# Substitutions in a minibinder against ATP synthase subunit delta

A cysteine, set among leucines and bordered by charged side chains, marks the site that this 71-residue minibinder covers on ATP synthase subunit delta from an unclassified Elusimicrobiota organism. All structures and binding effects described here are computed, not measured.

Target sequence: MQSSDRVLAWRYARALFDSACEAREESRVHEDLSSAYGLILKCLPLLKHPRIDAADKKKKLDRALGKKVSVQTLRFLKLLIDKKRFELLPMIAANFGKQLAEKNNSAKAYVRASAPLSADADKKLKETLKNFAGKNIELEVKIDPEILGGVVVRLGDWVLDSSLRGKLRMLSKTLANAAAA

Starting binder sequence: SRKDRRLKRLLSEALDLLIAYVFSKDPKEKERLREMLRKAKERAEEAVKEGLMDVSLYNIIKNYYENVLAD

Structure prediction before any mutation:
Amino acid sequence: MQSSDRVLAWRYARALFDSACEAREESRVHEDLSSAYGLILKCLPLLKHPRIDAADKKKKLDRALGKKVSVQTLRFLKLLIDKKRFELLPMIAANFGKQLAEKNNSAKAYVRASAPLSADADKKLKETLKNFAGKNIELEVKIDPEILGGVVVRLGDWVLDSSLRGKLRMLSKTLANAAAA
Amino acid sequence: SRKDRRLKRLLSEALDLLIAYVFSKDPKEKERLREMLRKAKERAEEAVKEGLMDVSLYNIIKNYYENVLAD
Repeated sequence: MQSSDRVLAWRYARALFDSACEAREESRVHEDLSSAYGLILKCLPLLKHPRIDAADKKKKLDRALGKKVSVQTLRFLKLLIDKKRFELLPMIAANFGKQLAEKNNSAKAYVRASAPLSADADKKLKETLKNFAGKNIELEVKIDPEILGGVVVRLGDWVLDSSLRGKLRMLSKTLANAAAA
Repeated sequence: SRKDRRLKRLLSEALDLLIAYVFSKDPKEKERLREMLRKAKERAEEAVKEGLMDVSLYNIIKNYYENVLAD
């Protein structure tokens, strides 16, 4: 909301990214933030609340995440608790992912489908989008029951829907069958 | 103070239950936790009546319980 929060979140993300790169863990930290983020965000109103002791919040994070995320990720989340900046975590995670993508010369494609993609369809979609965009492609697939057959793909400013259908048909006959299941 | 410690414990217990519910993958455990969360909401309502918790804090907790427990 405030521009100072955005600058602060950027600085936290940059510091975490640099530290993760020094340890060669930047991909793992990205995965950790992605896997724990949505679940912990549901608890954010209480996790940021000043009336719960920081020590207590950190113990609860240890129990919930201690075996699910790397030590570096968990230390960072505890740091945010100590600094009373845990509400910045959504912006920090997004910024971290952006810095990792820039390092890897990659772009993220958001895929909405009625059913999970097969491994073969996933691979072919990545290859098709890579050839289209000239970058490595990371897929984020979300199952959306309101999608009536096929897929909707978003890549940067592009929305690839029925206009991508011709090229995806050769790659994606499996996707059309999977989406119907 | 004694009232402050009761409030902190109430909030800490609510956070425990919420985290357990969010991370649970067992439908039967989720049903049990959902019932415990309803009882925790009732205790929070009582805390408001006793002056242990202000209405704005209660509204945050109430909205969160309702969102988590919604179908």

The binder lays its first helix across the surface around target Cys43, with further contacts from its third helix. Each step makes substitutions in the binder and is compared with the parent sequence, the best design up to that point.

## Step 1: S12M/I19Y

In binder helix 1, Ser12 hydrogen-bonds to target Asp56 and Lys60, and Ile19 rests against target Cys43. Following S12M/I19Y, the binder is predicted to bind far more weakly. No reliable bound arrangement emerges. Lost hydrogen bonds, added bulk or both may be responsible, and the parent sequence stays.

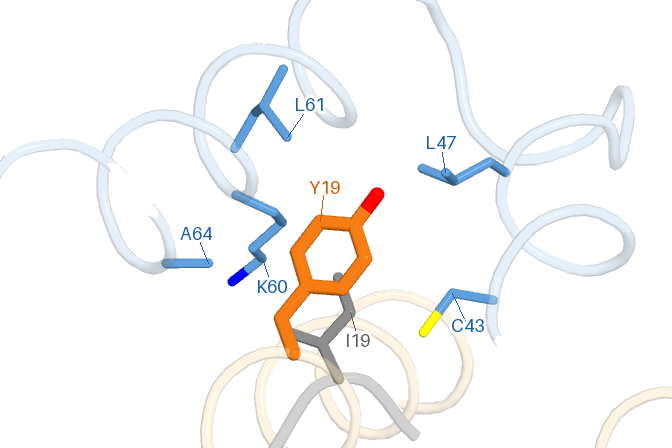
I19Y near target Cys43, Lys60 and Ala64, with the old side chain gray, the new one orange and target residues blue. Throughout, dashed lines are the polar contacts of just the one model drawn; some don't hold up in repeat predictions, and the text doesn't count them.

## Step 2: F23Q

Phe23, in binder helix 1, contacts target Leu39, Ile40, Ala64, Leu65 and Lys68. Against the parent sequence, F23Q gives much stronger predicted binding and is carried forward. Glutamine still meets target Leu39 and Ala64 and hydrogen-bonds to the Ala64 backbone. A slim, flexible side chain may fit here more easily than a rigid ring.

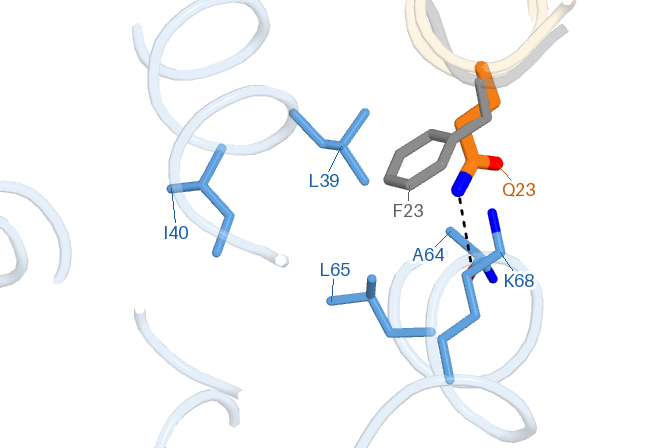
F23Q beside target Leu39, Ile40, Ala64, Leu65 and Lys68.

## Step 3: S12Q/L15M

Binder Ser12 hydrogen-bonds to target Asp56 and Lys60, while Leu15, one turn along, nestles among target Leu46, Leu47, Ile52 and Lys60. S12Q/L15M is expected to lower affinity sharply and is dropped. The variant cannot be placed with confidence. Both replacements are longer, which suggests little spare room at one or both positions.

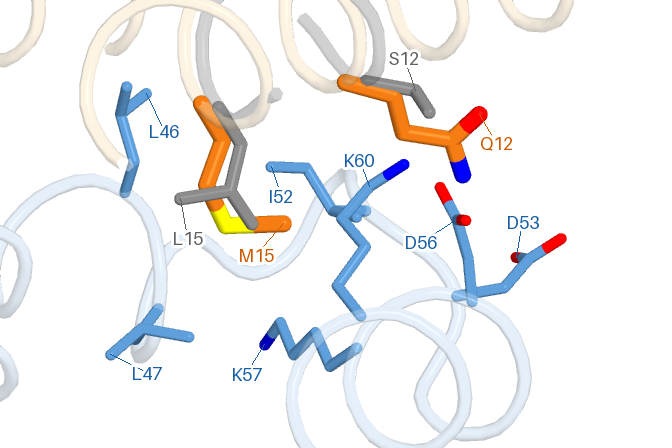
S12Q/L15M overlaid on the earlier pose, near target Leu46, Ile52, Asp56 and Lys60.

## Step 4: A14G/Y64V

Binder Ala14 grazes target Leu46. Tyr64, in binder helix 3, lies against target Lys42 and Pro45 and hydrogen-bonds to the backbone of Lys42 and Cys43. In the model, A14G/Y64V probably improves binding, and both substitutions are kept. Gly14 remains marginal, Val64 contacts target Pro45, and binder Ile19 now reaches target Lys60. Smaller side chains may let the helices settle differently, although this step cannot apportion the benefit.

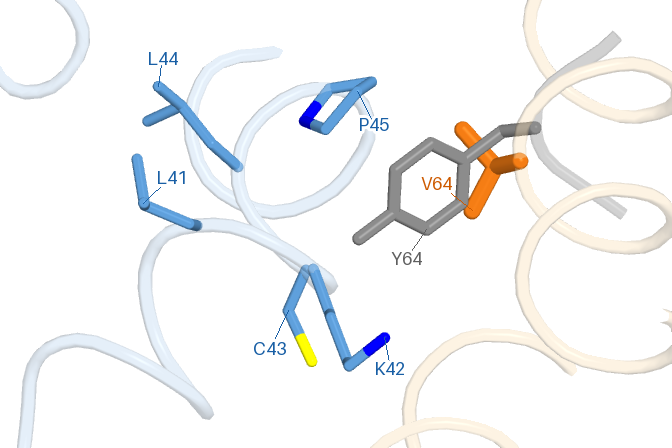
Y64V beside target Lys42, Cys43 and Pro45.

## Step 5: L15E/D71E

Binder Leu15 occupies the patch around target Leu46, Leu47 and Ile52, and the binder's terminal Asp71 forms a salt bridge with target Lys42. The modelled complex bearing L15E/D71E is likely far looser than that of the parent sequence, which stands. No dependable pose is found. Burying a charge among hydrophobic residues is the likelier cause, since D71E preserves its charge, but the two are not separated.

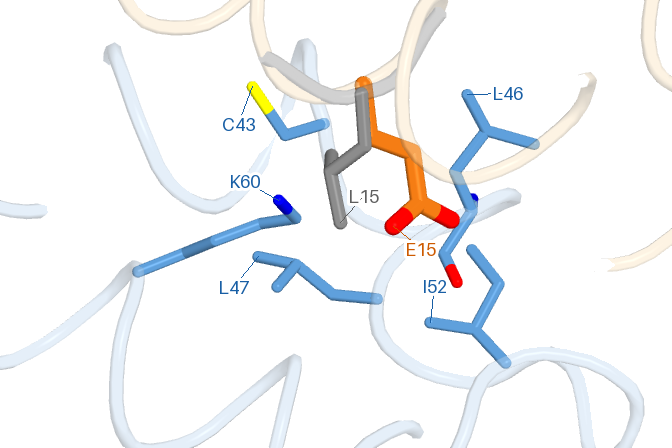
L15E overlaid on the earlier pose, among target Leu46, Leu47, Ile52 and Lys60.

## Step 6: N67E

Asn67, in binder helix 3, makes no lasting contact with the target. Following N67E, the binder is predicted to bind about as strongly as before. Glutamate also finds no steady partner, which plausibly explains the indifference. Asn67 is retained.

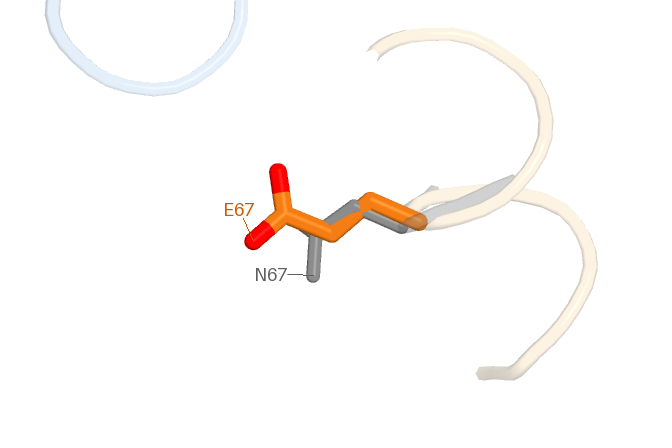
N67E, with no target residue near enough to be drawn.

## Step 7: K8E/L11T

In binder helix 1, Lys8 forms a salt bridge with target Asp53, and Leu11 leans on Arg51 and Ile52 of the same target loop. Relative to the parent sequence, K8E/L11T gives far weaker computed binding and is discarded. Glu8 has no stable contact, Thr11 keeps only target Ile52, and binder Leu15 loses that residue, although binder Ile60 gains target Pro45. Charge repulsion and reduced hydrophobic cover may both contribute.

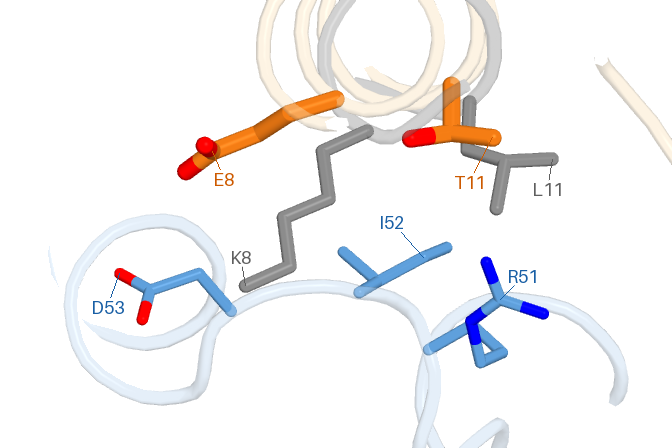
K8E/L11T facing target Arg51, Ile52 and Asp53.

## Step 8: K8I

Here binder Lys8, the partner of target Asp53, is replaced alone. K8I is expected to reduce affinity greatly, so lysine stays. Isoleucine only brushes target Arg51, and binder Leu18 shifts from target Cys43 to Leu46. Losing the salt bridge appears costly even when no repelling charge is introduced.

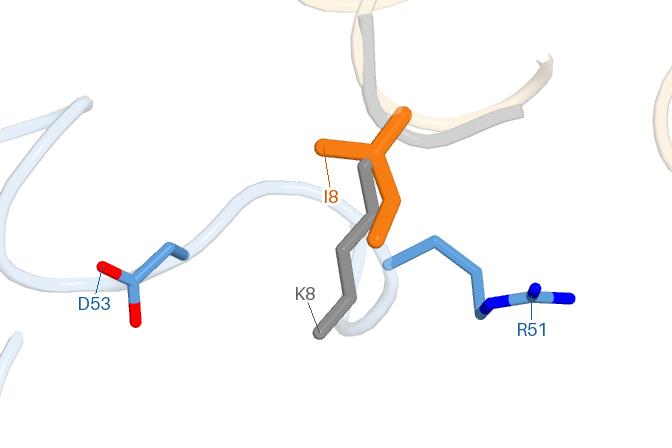
K8I near target Arg51 and Asp53.

## Step 9: I19Y

In the current parent sequence, Ile19 sits against target Leu39 and Lys60. By prediction, I19Y alone probably impairs binding severely, and it is not kept. No trustworthy pose results, perhaps because the ring is too large for the space. This substitution could have sufficed for the loss in step 1, leaving the effect of S12M unknown.

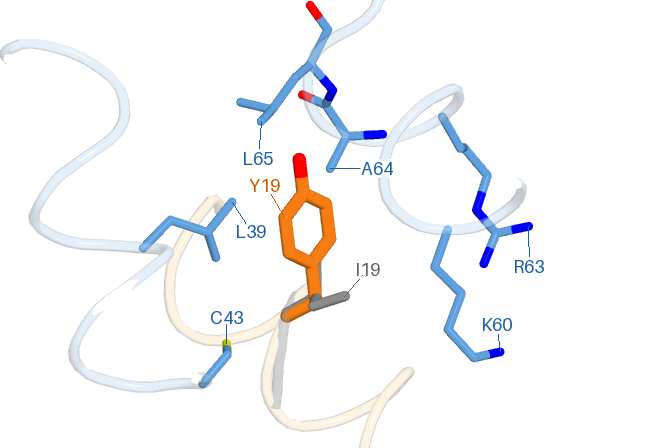
I19Y overlaid on the earlier pose, near target Leu39, Cys43, Lys60 and Ala64.

## Step 10: L57S

Leu57, in binder helix 3, touches His49 in the target loop. The modelled complex bearing L57S is likely about as tight as that of the parent sequence, which is retained. Serine scarcely reaches target His49, while binder Leu11 picks up that contact and binder Lys8 loses its packing against target Asp53. The Leu57 contact seems dispensable or readily compensated.

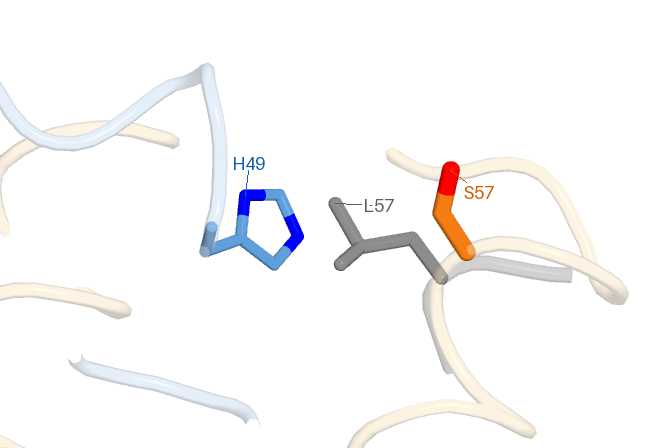
L57S beside target His49.

## Step 11: I19R

Binder Ile19, lying against target Leu39 and Lys60, now becomes arginine. Following I19R, predicted binding is far weaker, and isoleucine stays. The bound arrangement is again uncertain. A long cationic side chain may crowd the site and repel target Lys60. Together with the tyrosine result, this points to a preference for a compact nonpolar residue.

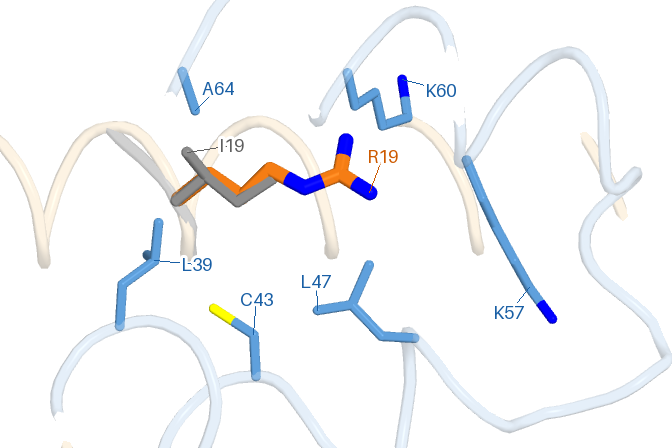
I19R overlaid on the earlier pose, near target Leu39, Cys43, Leu47 and Lys60.

## Step 12: L7Q

Leu7, early in binder helix 1, makes only glancing contact with target Arg51. Compared with the parent sequence, L7Q gives stronger predicted binding and is adopted. Glutamine rests against target Arg51, which also gains a salt bridge from binder Asp54, while binder Ile19 loses contact with target Lys60. A polar neighbour may help position the arginine for charge pairing.

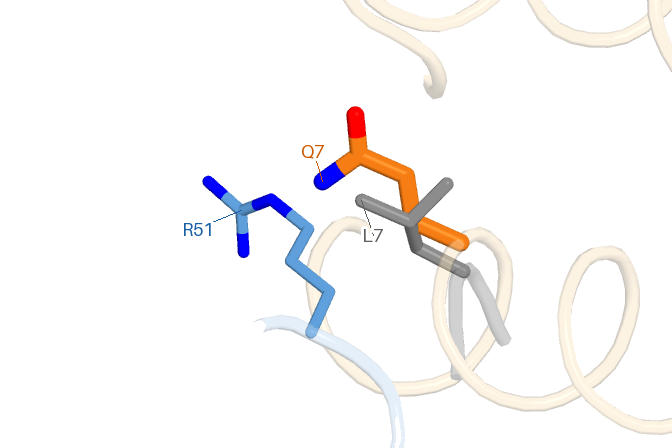
L7Q beside target Arg51.

## Step 13: D54E

Asp54, in a binder loop, pairs with target Arg51. D54E is expected to leave affinity essentially intact. Glutamate forms the same salt bridge, suggesting that these flexible partners accommodate an extra methylene group. The parent sequence keeps aspartate.

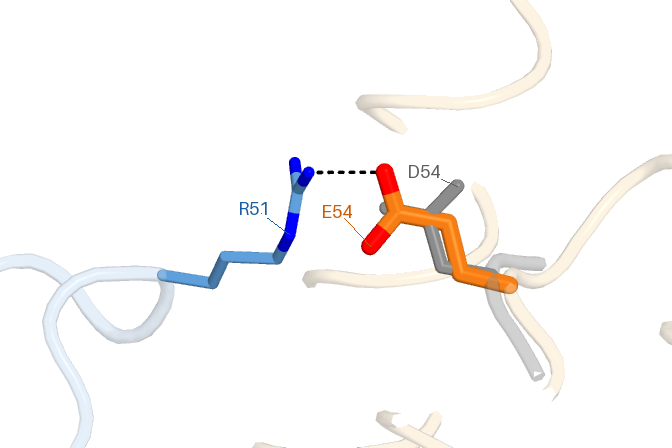
D54E beside target Arg51.

## Step 14: G14A

Binder Gly14, which lies just within reach of target Leu46, returns to alanine. In the model, G14A probably improves binding, and it is carried forward. Alanine itself still hardly touches the target. Binder Leu57 gains target Arg51 and binder Ile60 gains target Leu46 and His49, whereas binder Gln7, Leu15 and Val64 lose target Arg51, Cys43 and Pro45, respectively. Alanine favors helical structure more than glycine does, so the benefit may come from a steadier helix 1.

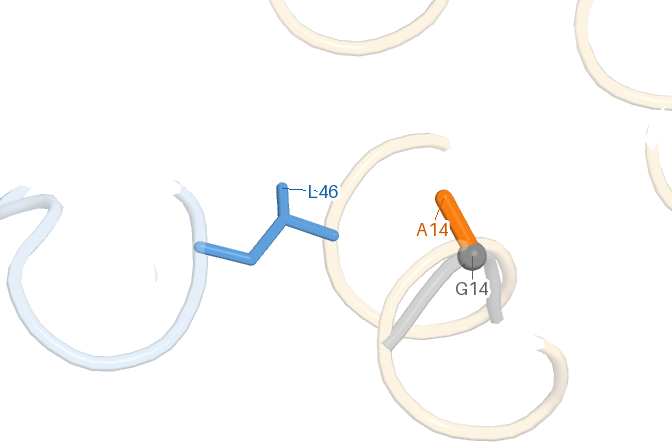
G14A near target Leu46.

## Step 15: V64Y

Binder Val64, now resting on target Leu46, returns to tyrosine. The computed complex bearing V64Y is likely looser than that of the parent sequence, so valine stays. Tyrosine contacts target Pro45 and Leu46 and hydrogen-bonds to the Lys42 backbone, but binder Ile60 loses target His49. The ring may disturb the seating of helix 3. With step 14, this suggests that Y64V supplies the gain in step 4.

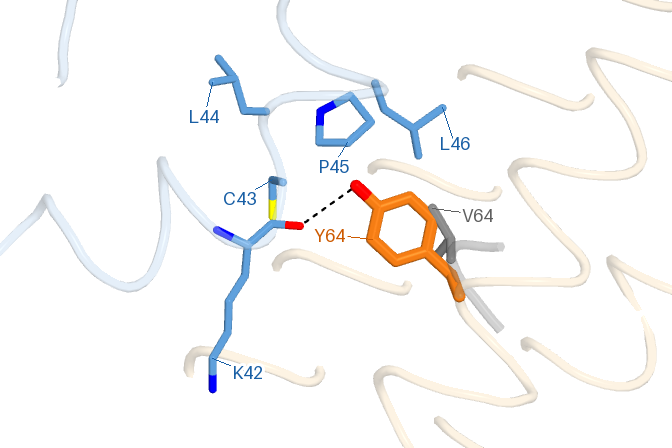
V64Y beside target Lys42, Pro45 and Leu46.

## Step 16: Q23M

Binder Gln23 contacts target Leu39 and Ala64 and hydrogen-bonds to the latter's backbone. Following Q23M, the binder is predicted to bind about as well as before, and glutamine is retained. Methionine lies against target Leu39 and Lys68 without that hydrogen bond. The advantage over phenylalanine therefore seems to reflect shape and flexibility more than polarity.

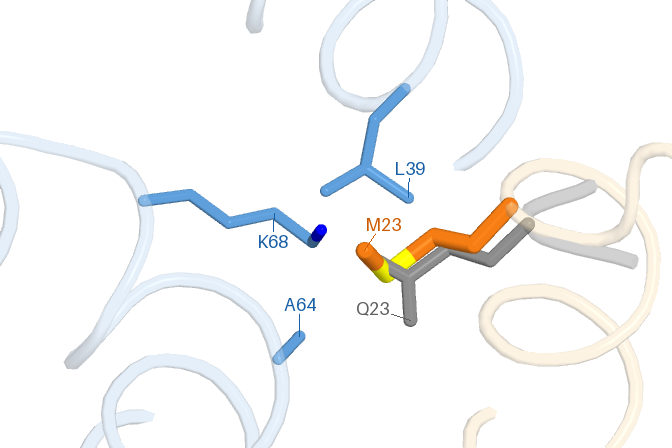
Q23M beside target Leu39, Ala64 and Lys68.

## L7Q/F23Q/Y64V and the preferences of the site

The best design overall carries L7Q/F23Q/Y64V. It is predicted to bind far better than the starting design, with a confidently modelled interface.

Final binder sequence: SRKDRRQKRLLSEALDLLIAYVQSKDPKEKERLREMLRKAKERAEEAVKEGLMDVSLYNIIKNVYENVLAD

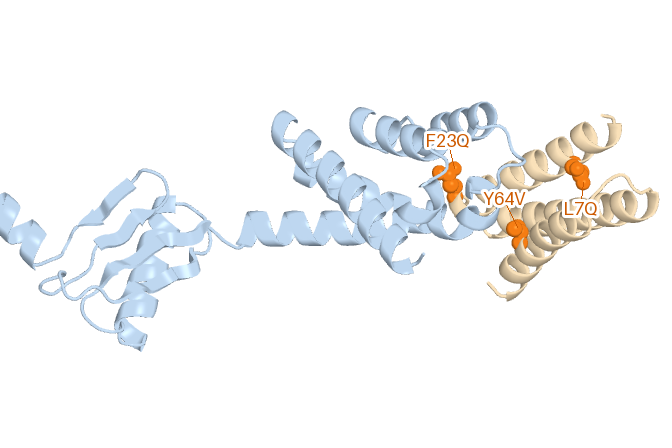
The whole final complex, with the target pale blue, the binder pale orange and the L7Q/F23Q/Y64V side chains as orange spheres.

The predictions favor a first helix that presents aliphatic side chains, binder Leu11, Leu15, Leu18, Ile19 and Val22, to the surface formed by target Leu39, Cys43, Leu46, Leu47 and Ile52. Polar contacts border this strip: binder Asp4 with target Arg51, binder Lys8 with target Asp53, binder Ser12 with target Asp56 and Lys60, and binder Asp16 with target Lys60 and Arg63. Single substitutions support a positive charge at binder position 8 and a compact hydrophobic residue at 19. The case for keeping Leu11, Ser12 and Leu15 rests on paired substitutions only.

Around this core, the predictions favor glutamine over leucine at binder position 7, alanine over glycine at 14, a flexible glutamine or methionine at 23, and valine at 64. Positions 54, 57 and 67 tolerate the replacements tried. The predictions disfavor aromatic rings at 19, 23 and 64, charges within the hydrophobic strip, and loss of the salt bridge to target Asp53.